Student: Which surface of this target, an ArsR family transcriptional regulator from Bacillota, does the 64-residue minibinder cover?

Target: MDAQKEIEQLATDFEQCRKVLIALGDENRQHMILEMMKMKDCYGVRVNDISKKTHLSRPAVSHHLQILKQAGILNMRKEGTKNYYYFDPDQTSFELLINVLQKTIFITSSLSDRSKSSDEE

Starting binder: SPGPLTPEERARLIREYHSLAMQAVSTANKYMAVGGRSPEAFRLFMKLIKILIELVKVILKLAQ

Predicted structure:
């Protein structure tokens, strides 16, 4: 009973954090995130600055930023006509992701131990 | 698409997943303990994102 309930809850939790996992799964988006980290502007960067740094088109950068914002990894603020994007994780999505990872560590430890003992040698 | 993973490749990827997941949880716990918008909190969040990127790469390989 408890094991089946935990599996059902894990599947629900994984579904709820799927946006974060998809957001982080694109190679161009991963490159963009890493270049944004190098800018070290925790108060925000604009699409044009990111486009220059990454060599992605402005429409492509804007699309990637929207995906990251929708996943709760980035936020945006306006100052006049300018939009600034900054890392500001959505705390609910962050907590759900940690819970999923903690549960999968237990499951994957069981699988890894079995693989080691049967395949070692 | 590429052929299926061998049992040895799958076992290695599962171990890598486990290691990265443990690192992500540890880093996330440190981030939450620091709290706020300090330089240390920012550094921990950036580290967490880098670990999650590597974790997703492993998940995608396992899903093949």
């Amino acid at each position: 009973m408890d094991a089946q309930k935990e599996i059902e809850q894990l599947a629900t939790d994984f579904e709820q954090c799927r946006k974060v996992l998809i957001a982080l799964g694109d190679e161009n988006r991963q490159h963009m995130i890493l270049e944004m980290m190098k800018m070290k502007d925790c108060y925000g960067v604009r699409v044009n600055d990111i486009s220059k740094k990454t060599h992605l088109s402005r429409p492509a950068v804007s699309h990637h930023l929207q995906i990251l914002k929708q996943a709760g990894i980035l936020n945006m603020r306006k100052e006049g006509t300018k939009n600034y994007y900054y890392f500001d994780p959505d705390q609910t999505s962050f907590e759900l992701l940690i819970n999923v990872l903690q549960k999968t560590i237990f499951i994957t430890s069981s699988l890894s131990d079995r693989s080691k003992s049967s395949d070692e040698e | 698409s590429p052929g299926p993973l061998t049992p040895e490749e799958r076992a290695r990827l599962i171990r890598e997943y486990h290691s990265l997941a443990m690192q992500a949880v540890s880093t996330a716990n440190k981030y939450m303990a620091v709290g706020g918008r300090s330089p240390e909190a920012f550094r921990l969040f950036m580290k967490l994102i880098k670990i999650l990127i590597e974790l997703v790469k492993v998940i995608l390989k396992l899903a093949q």

Tutor: Its two helices cover a largely hydrophobic surface. Helix 1 follows the target helix running through F94 to S109, while helix 2 reaches across to the target's L21 to M37 stretch and F87. All structures and binding outcomes here are computed, not measured.

Student: What's the binding outcome of M22->K in the binder?

Tutor: No meaningful shift is predicted. Either side chain on helix 1 rests against target I105, so lysine's hydrocarbon stem may stand in for methionine. The start remains the running best.

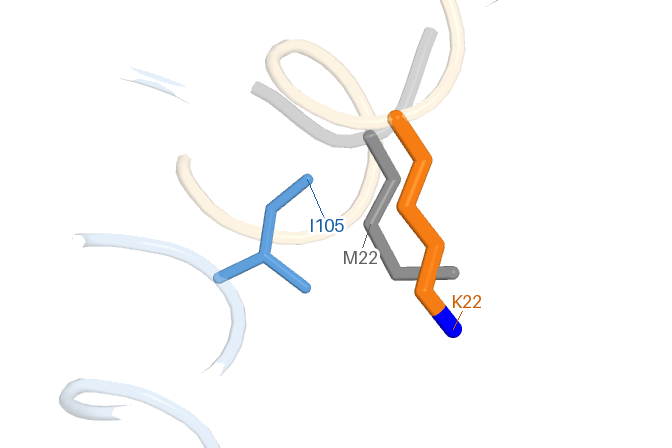
M22->K beside target I105, with the old side chain gray, the new one orange and target residues blue. Each close-up shows one of several predicted models, with close polar atoms joined by dashes; a bond that most other predictions lack is treated as absent in the text.

Student: What happens to affinity when H18->R is introduced?

Tutor: Predicted affinity rises sharply, making this the running best. On helix 1, histidine hydrogen-bonds to target S109. Arginine still touches S109 but bonds to T108 and the I105 backbone, probably helped by its reach and multiple donors.

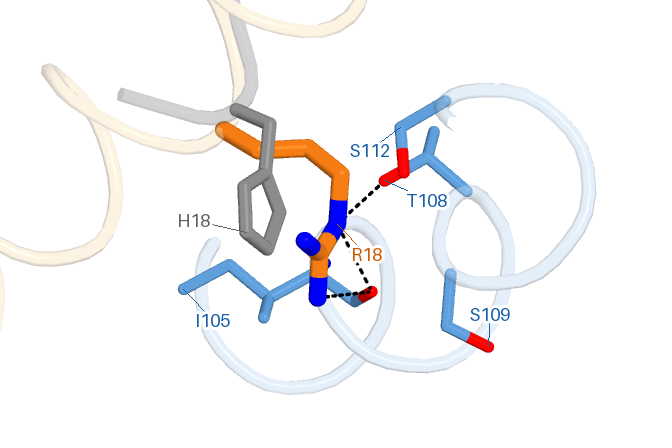
H18->R with target I105, T108, S109 and S112.

Student: Is the N29->W variant stronger or weaker than the running best?

Tutor: Weaker, as modelled. This helix 1 asparagine has no lasting partner, whereas tryptophan meets target I98. The added contact doesn't explain the decline.

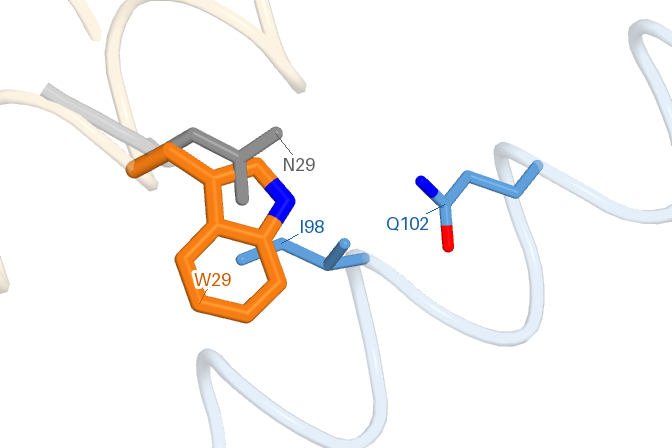
N29->W with target I98 and Q102.

Student: Does I53->Y improve or worsen binding?

Tutor: It greatly worsens predicted binding. Both residues touch target Q30 from helix 2, but the binder shifts, R18 loses its hydrogen bond to target T108, and M46 leaves target F87. The ring may be too bulky here.

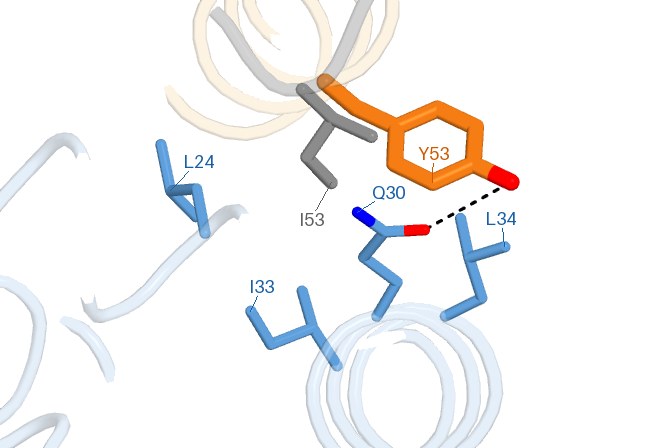
I53->Y with target L24, Q30, I33 and L34.

Student: If the running best acquires L55->F, which way does binding move?

Tutor: Far downward, in the prediction. This helix 2 position still meets target L101, but binder R18 loses its hydrogen bonds and V56 parts from target L21. The larger side chain plausibly disturbs the fit elsewhere.

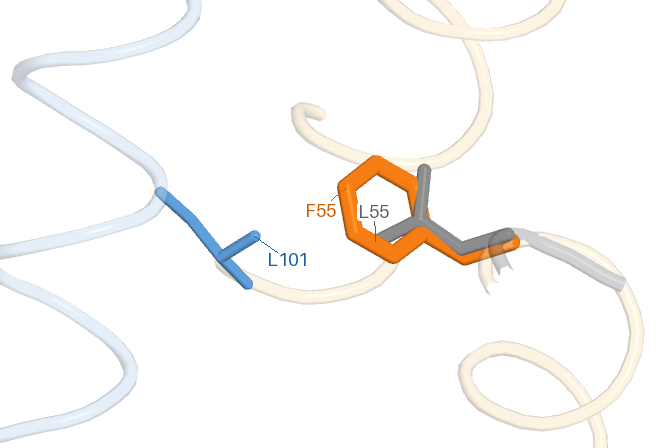
L55->F with target L101.

Student: Would I regret ordering V25->Y?

Tutor: Probably; computed binding gets much worse. Tyrosine on helix 1 keeps valine's contacts with target I98 and Q102 and adds L101. However, binder L55 loses L101, and R18 loses its bond to the target I105 backbone, which suggests crowding.

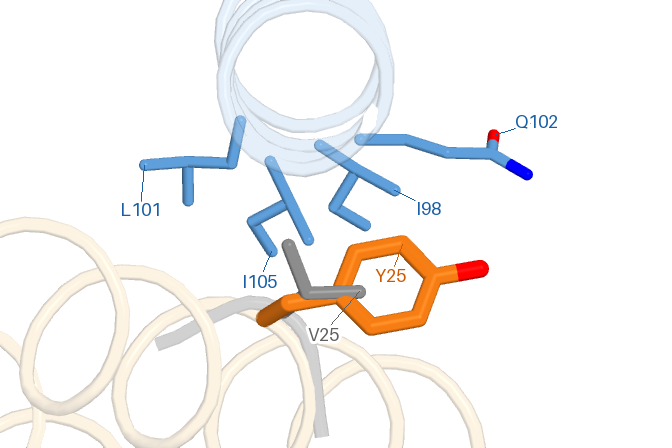
V25->Y with target I98, L101, Q102 and I105.

Student: What does A11->L do to binding?

Tutor: Little is expected to change, so alanine stays. Leucine reaches target S115 from a helix 1 position that otherwise has no stable contact, but touching a small polar residue at the rim probably offers little.

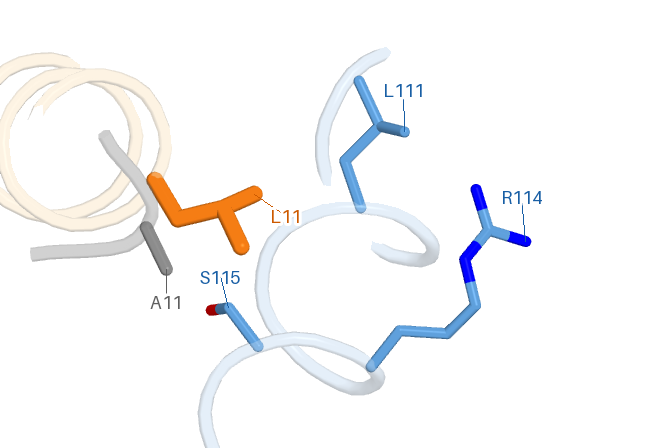
A11->L with target L111, R114 and S115.

Student: How does affinity respond to A28->Y?

Tutor: Modelled affinity climbs substantially, and Y28 joins R18 in the running best. From helix 1, alanine touches only target I98, while tyrosine also lies against F94 and E95. Its ring likely covers surface that alanine leaves open.

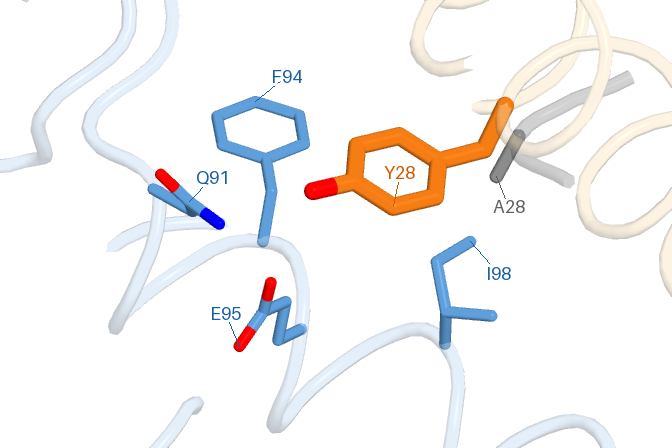
A28->Y with target Q91, F94, E95 and I98.

Student: Does F45->V make a stronger binder or a weaker one?

Tutor: Neither; it is predicted to bind equivalently and isn't kept. Phenylalanine on helix 2 spans target F87, D88, P89 and F94, while valine retains only P89. Binder I49 also trades target F94 for F87. The ring appears dispensable.

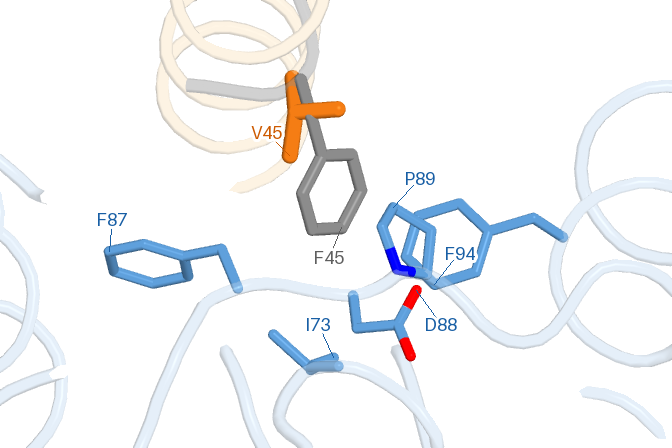
F45->V with target I73, F87, D88, P89 and F94.

Student: Can you tell me whether I49->L helps or hurts?

Tutor: It looks neutral in the prediction, so isoleucine stays. This helix 2 position keeps target M37 and exchanges F94 for I73 and F87, apparently an even trade of hydrophobic partners.

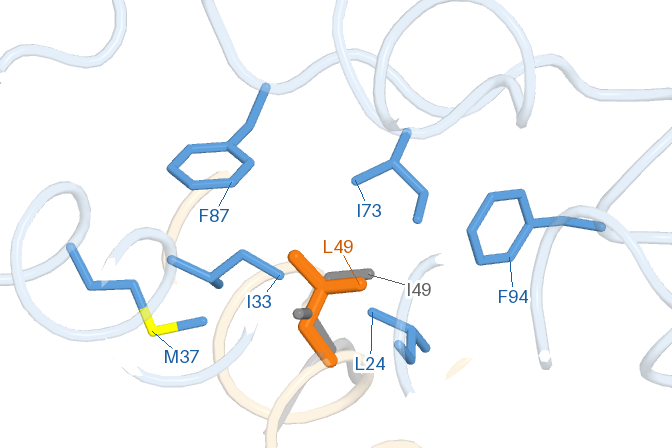
I49->L with target L24, I33, M37, I73, F87 and F94.

Student: Where would binding go with F45->G?

Tutor: Downward, by the computed result. Phenylalanine's broad contact dwindles to a graze of target P89, although binder I49 gains target F87. Since valine is tolerated, some nonpolar bulk against P89 may suffice. Glycine could also destabilize the helix.

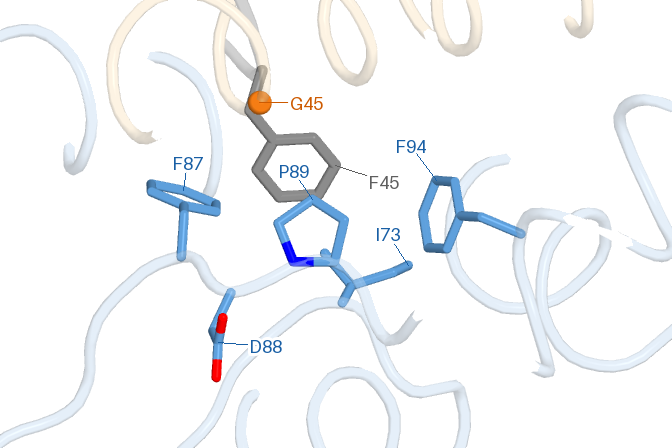
F45->G with target I73, F87, D88, P89 and F94.

Student: Is A21->M a substitution I'd regret?

Tutor: Probably; predicted binding falls steeply. Alanine on helix 1 nestles against target L101 and I105. Methionine additionally reaches target T104, but binder Y17 loses its hydrogen bond to that residue. There seems to be little spare room.

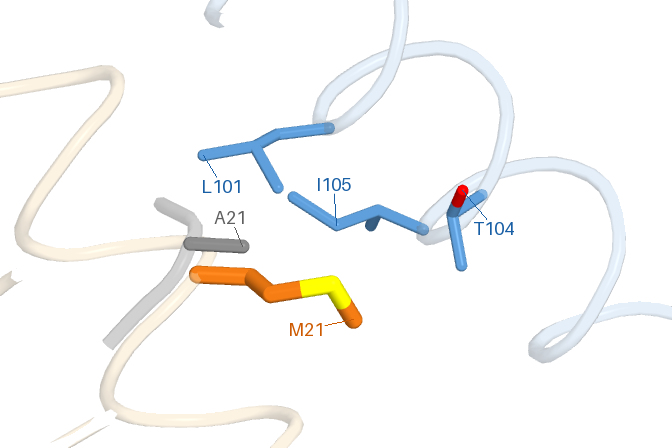
A21->M with target L101, T104 and I105.

Student: What's the outcome of F42->Y?

Tutor: No real change in modelled binding, so it isn't adopted. Tyrosine on helix 2 keeps the contact with target C42, touches F87 and hydrogen-bonds to its backbone. That bond may merely repay the cost of displacing water.

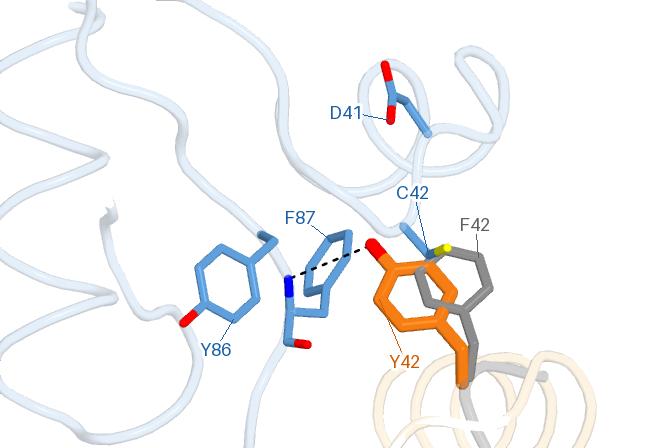
F42->Y with target D41, C42, Y86 and F87.

Student: What happens to affinity with R18->E?

Tutor: It is predicted to fall. Glutamate still touches target T108 and S109, but a hydrogen bond to the S109 backbone replaces those to I105 and T108. A carboxylate cannot donate hydrogen bonds as arginine does, which may explain the loss.

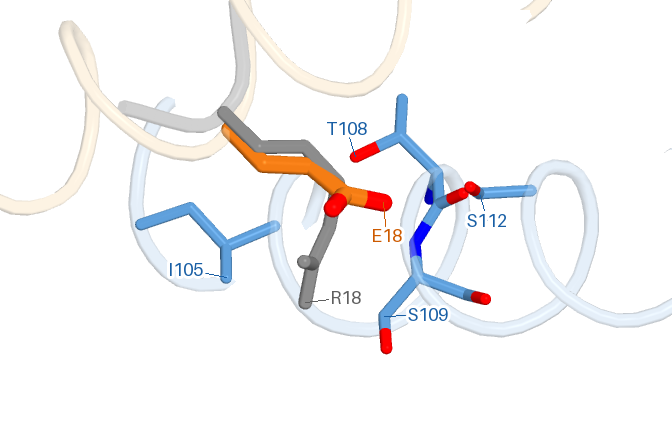
R18->E with target I105, T108, S109 and S112.

Student: Which describes the R18->H variant, stronger or weaker?

Tutor: Weaker, as computed. Histidine touches target I105 and recovers its bond to S109 but gives up arginine's bonds. Arginine's advantage thus seems to persist alongside binder Y28.

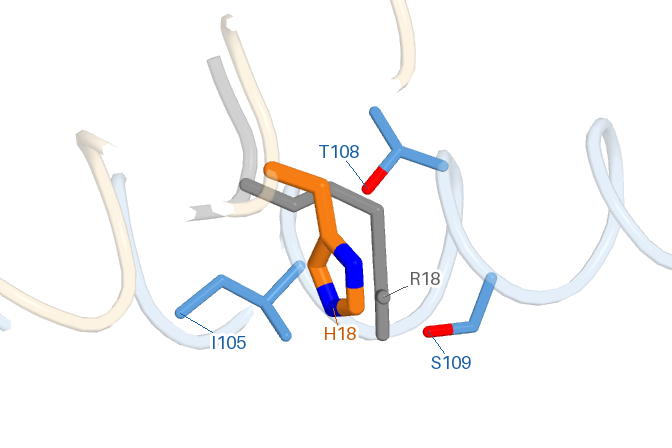
R18->H with target I105, T108 and S109.

Student: Does F45->L improve or worsen binding?

Tutor: Neither, by prediction, so phenylalanine stays. Leucine holds target F87 and P89 without D88 or F94, and binder I49 moves from target F94 to F87. Again, a moderate nonpolar side chain seems enough.

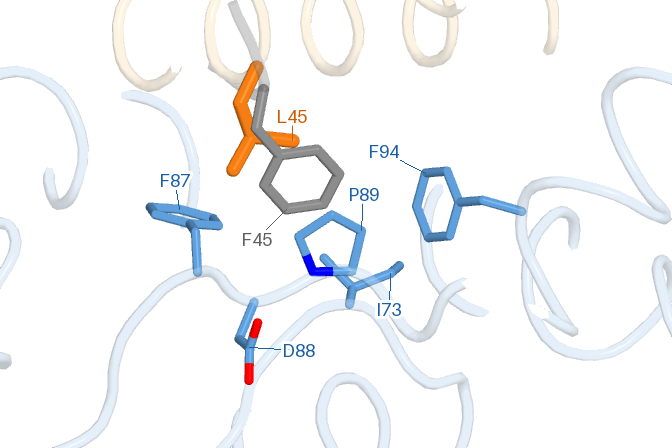
F45->L with target I73, F87, D88, P89 and F94.

Student: Which design is best overall?

Tutor: The one carrying H18->R and A28->Y, which has a confidently modelled interface and is predicted to bind far better than the start.

Its sequence: SPGPLTPEERARLIREYRSLAMQAVSTYNKYMAVGGRSPEAFRLFMKLIKILIELVKVILKLAQ

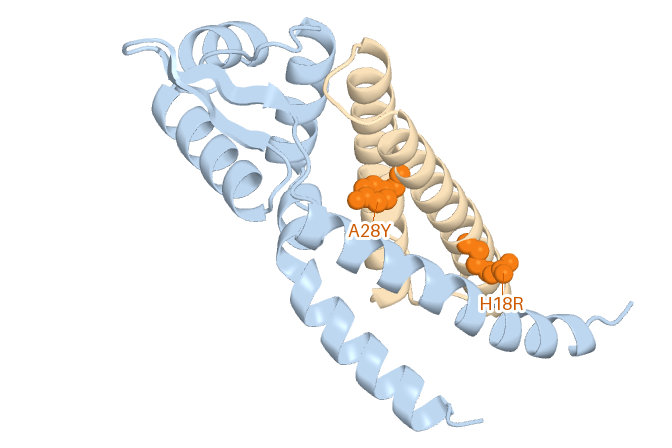
The whole final complex, with the target pale blue, the binder pale orange and the substituted side chains R18 and Y28 as orange spheres.

Student: So what does this target want from a binder?

Tutor: The predictions favor arginine at binder position 18, hydrogen-bonding to target T108 and the I105 backbone, and tyrosine at 28, covering target F94, E95 and I98. They favor keeping compact aliphatic residues at binder A21, V25, I53 and L55, where the larger replacements all cost contacts elsewhere. Binder position 45 seems to need a nonpolar side chain against target P89, though not necessarily a ring, while 11, 22, 42 and 49 tolerate the substitutions tried.

They argue against glycine at 45, tryptophan at 29, and histidine or glutamate at 18. Added bulk looks useful where it covers open hydrophobic surface and leaves the existing hydrogen bonds intact.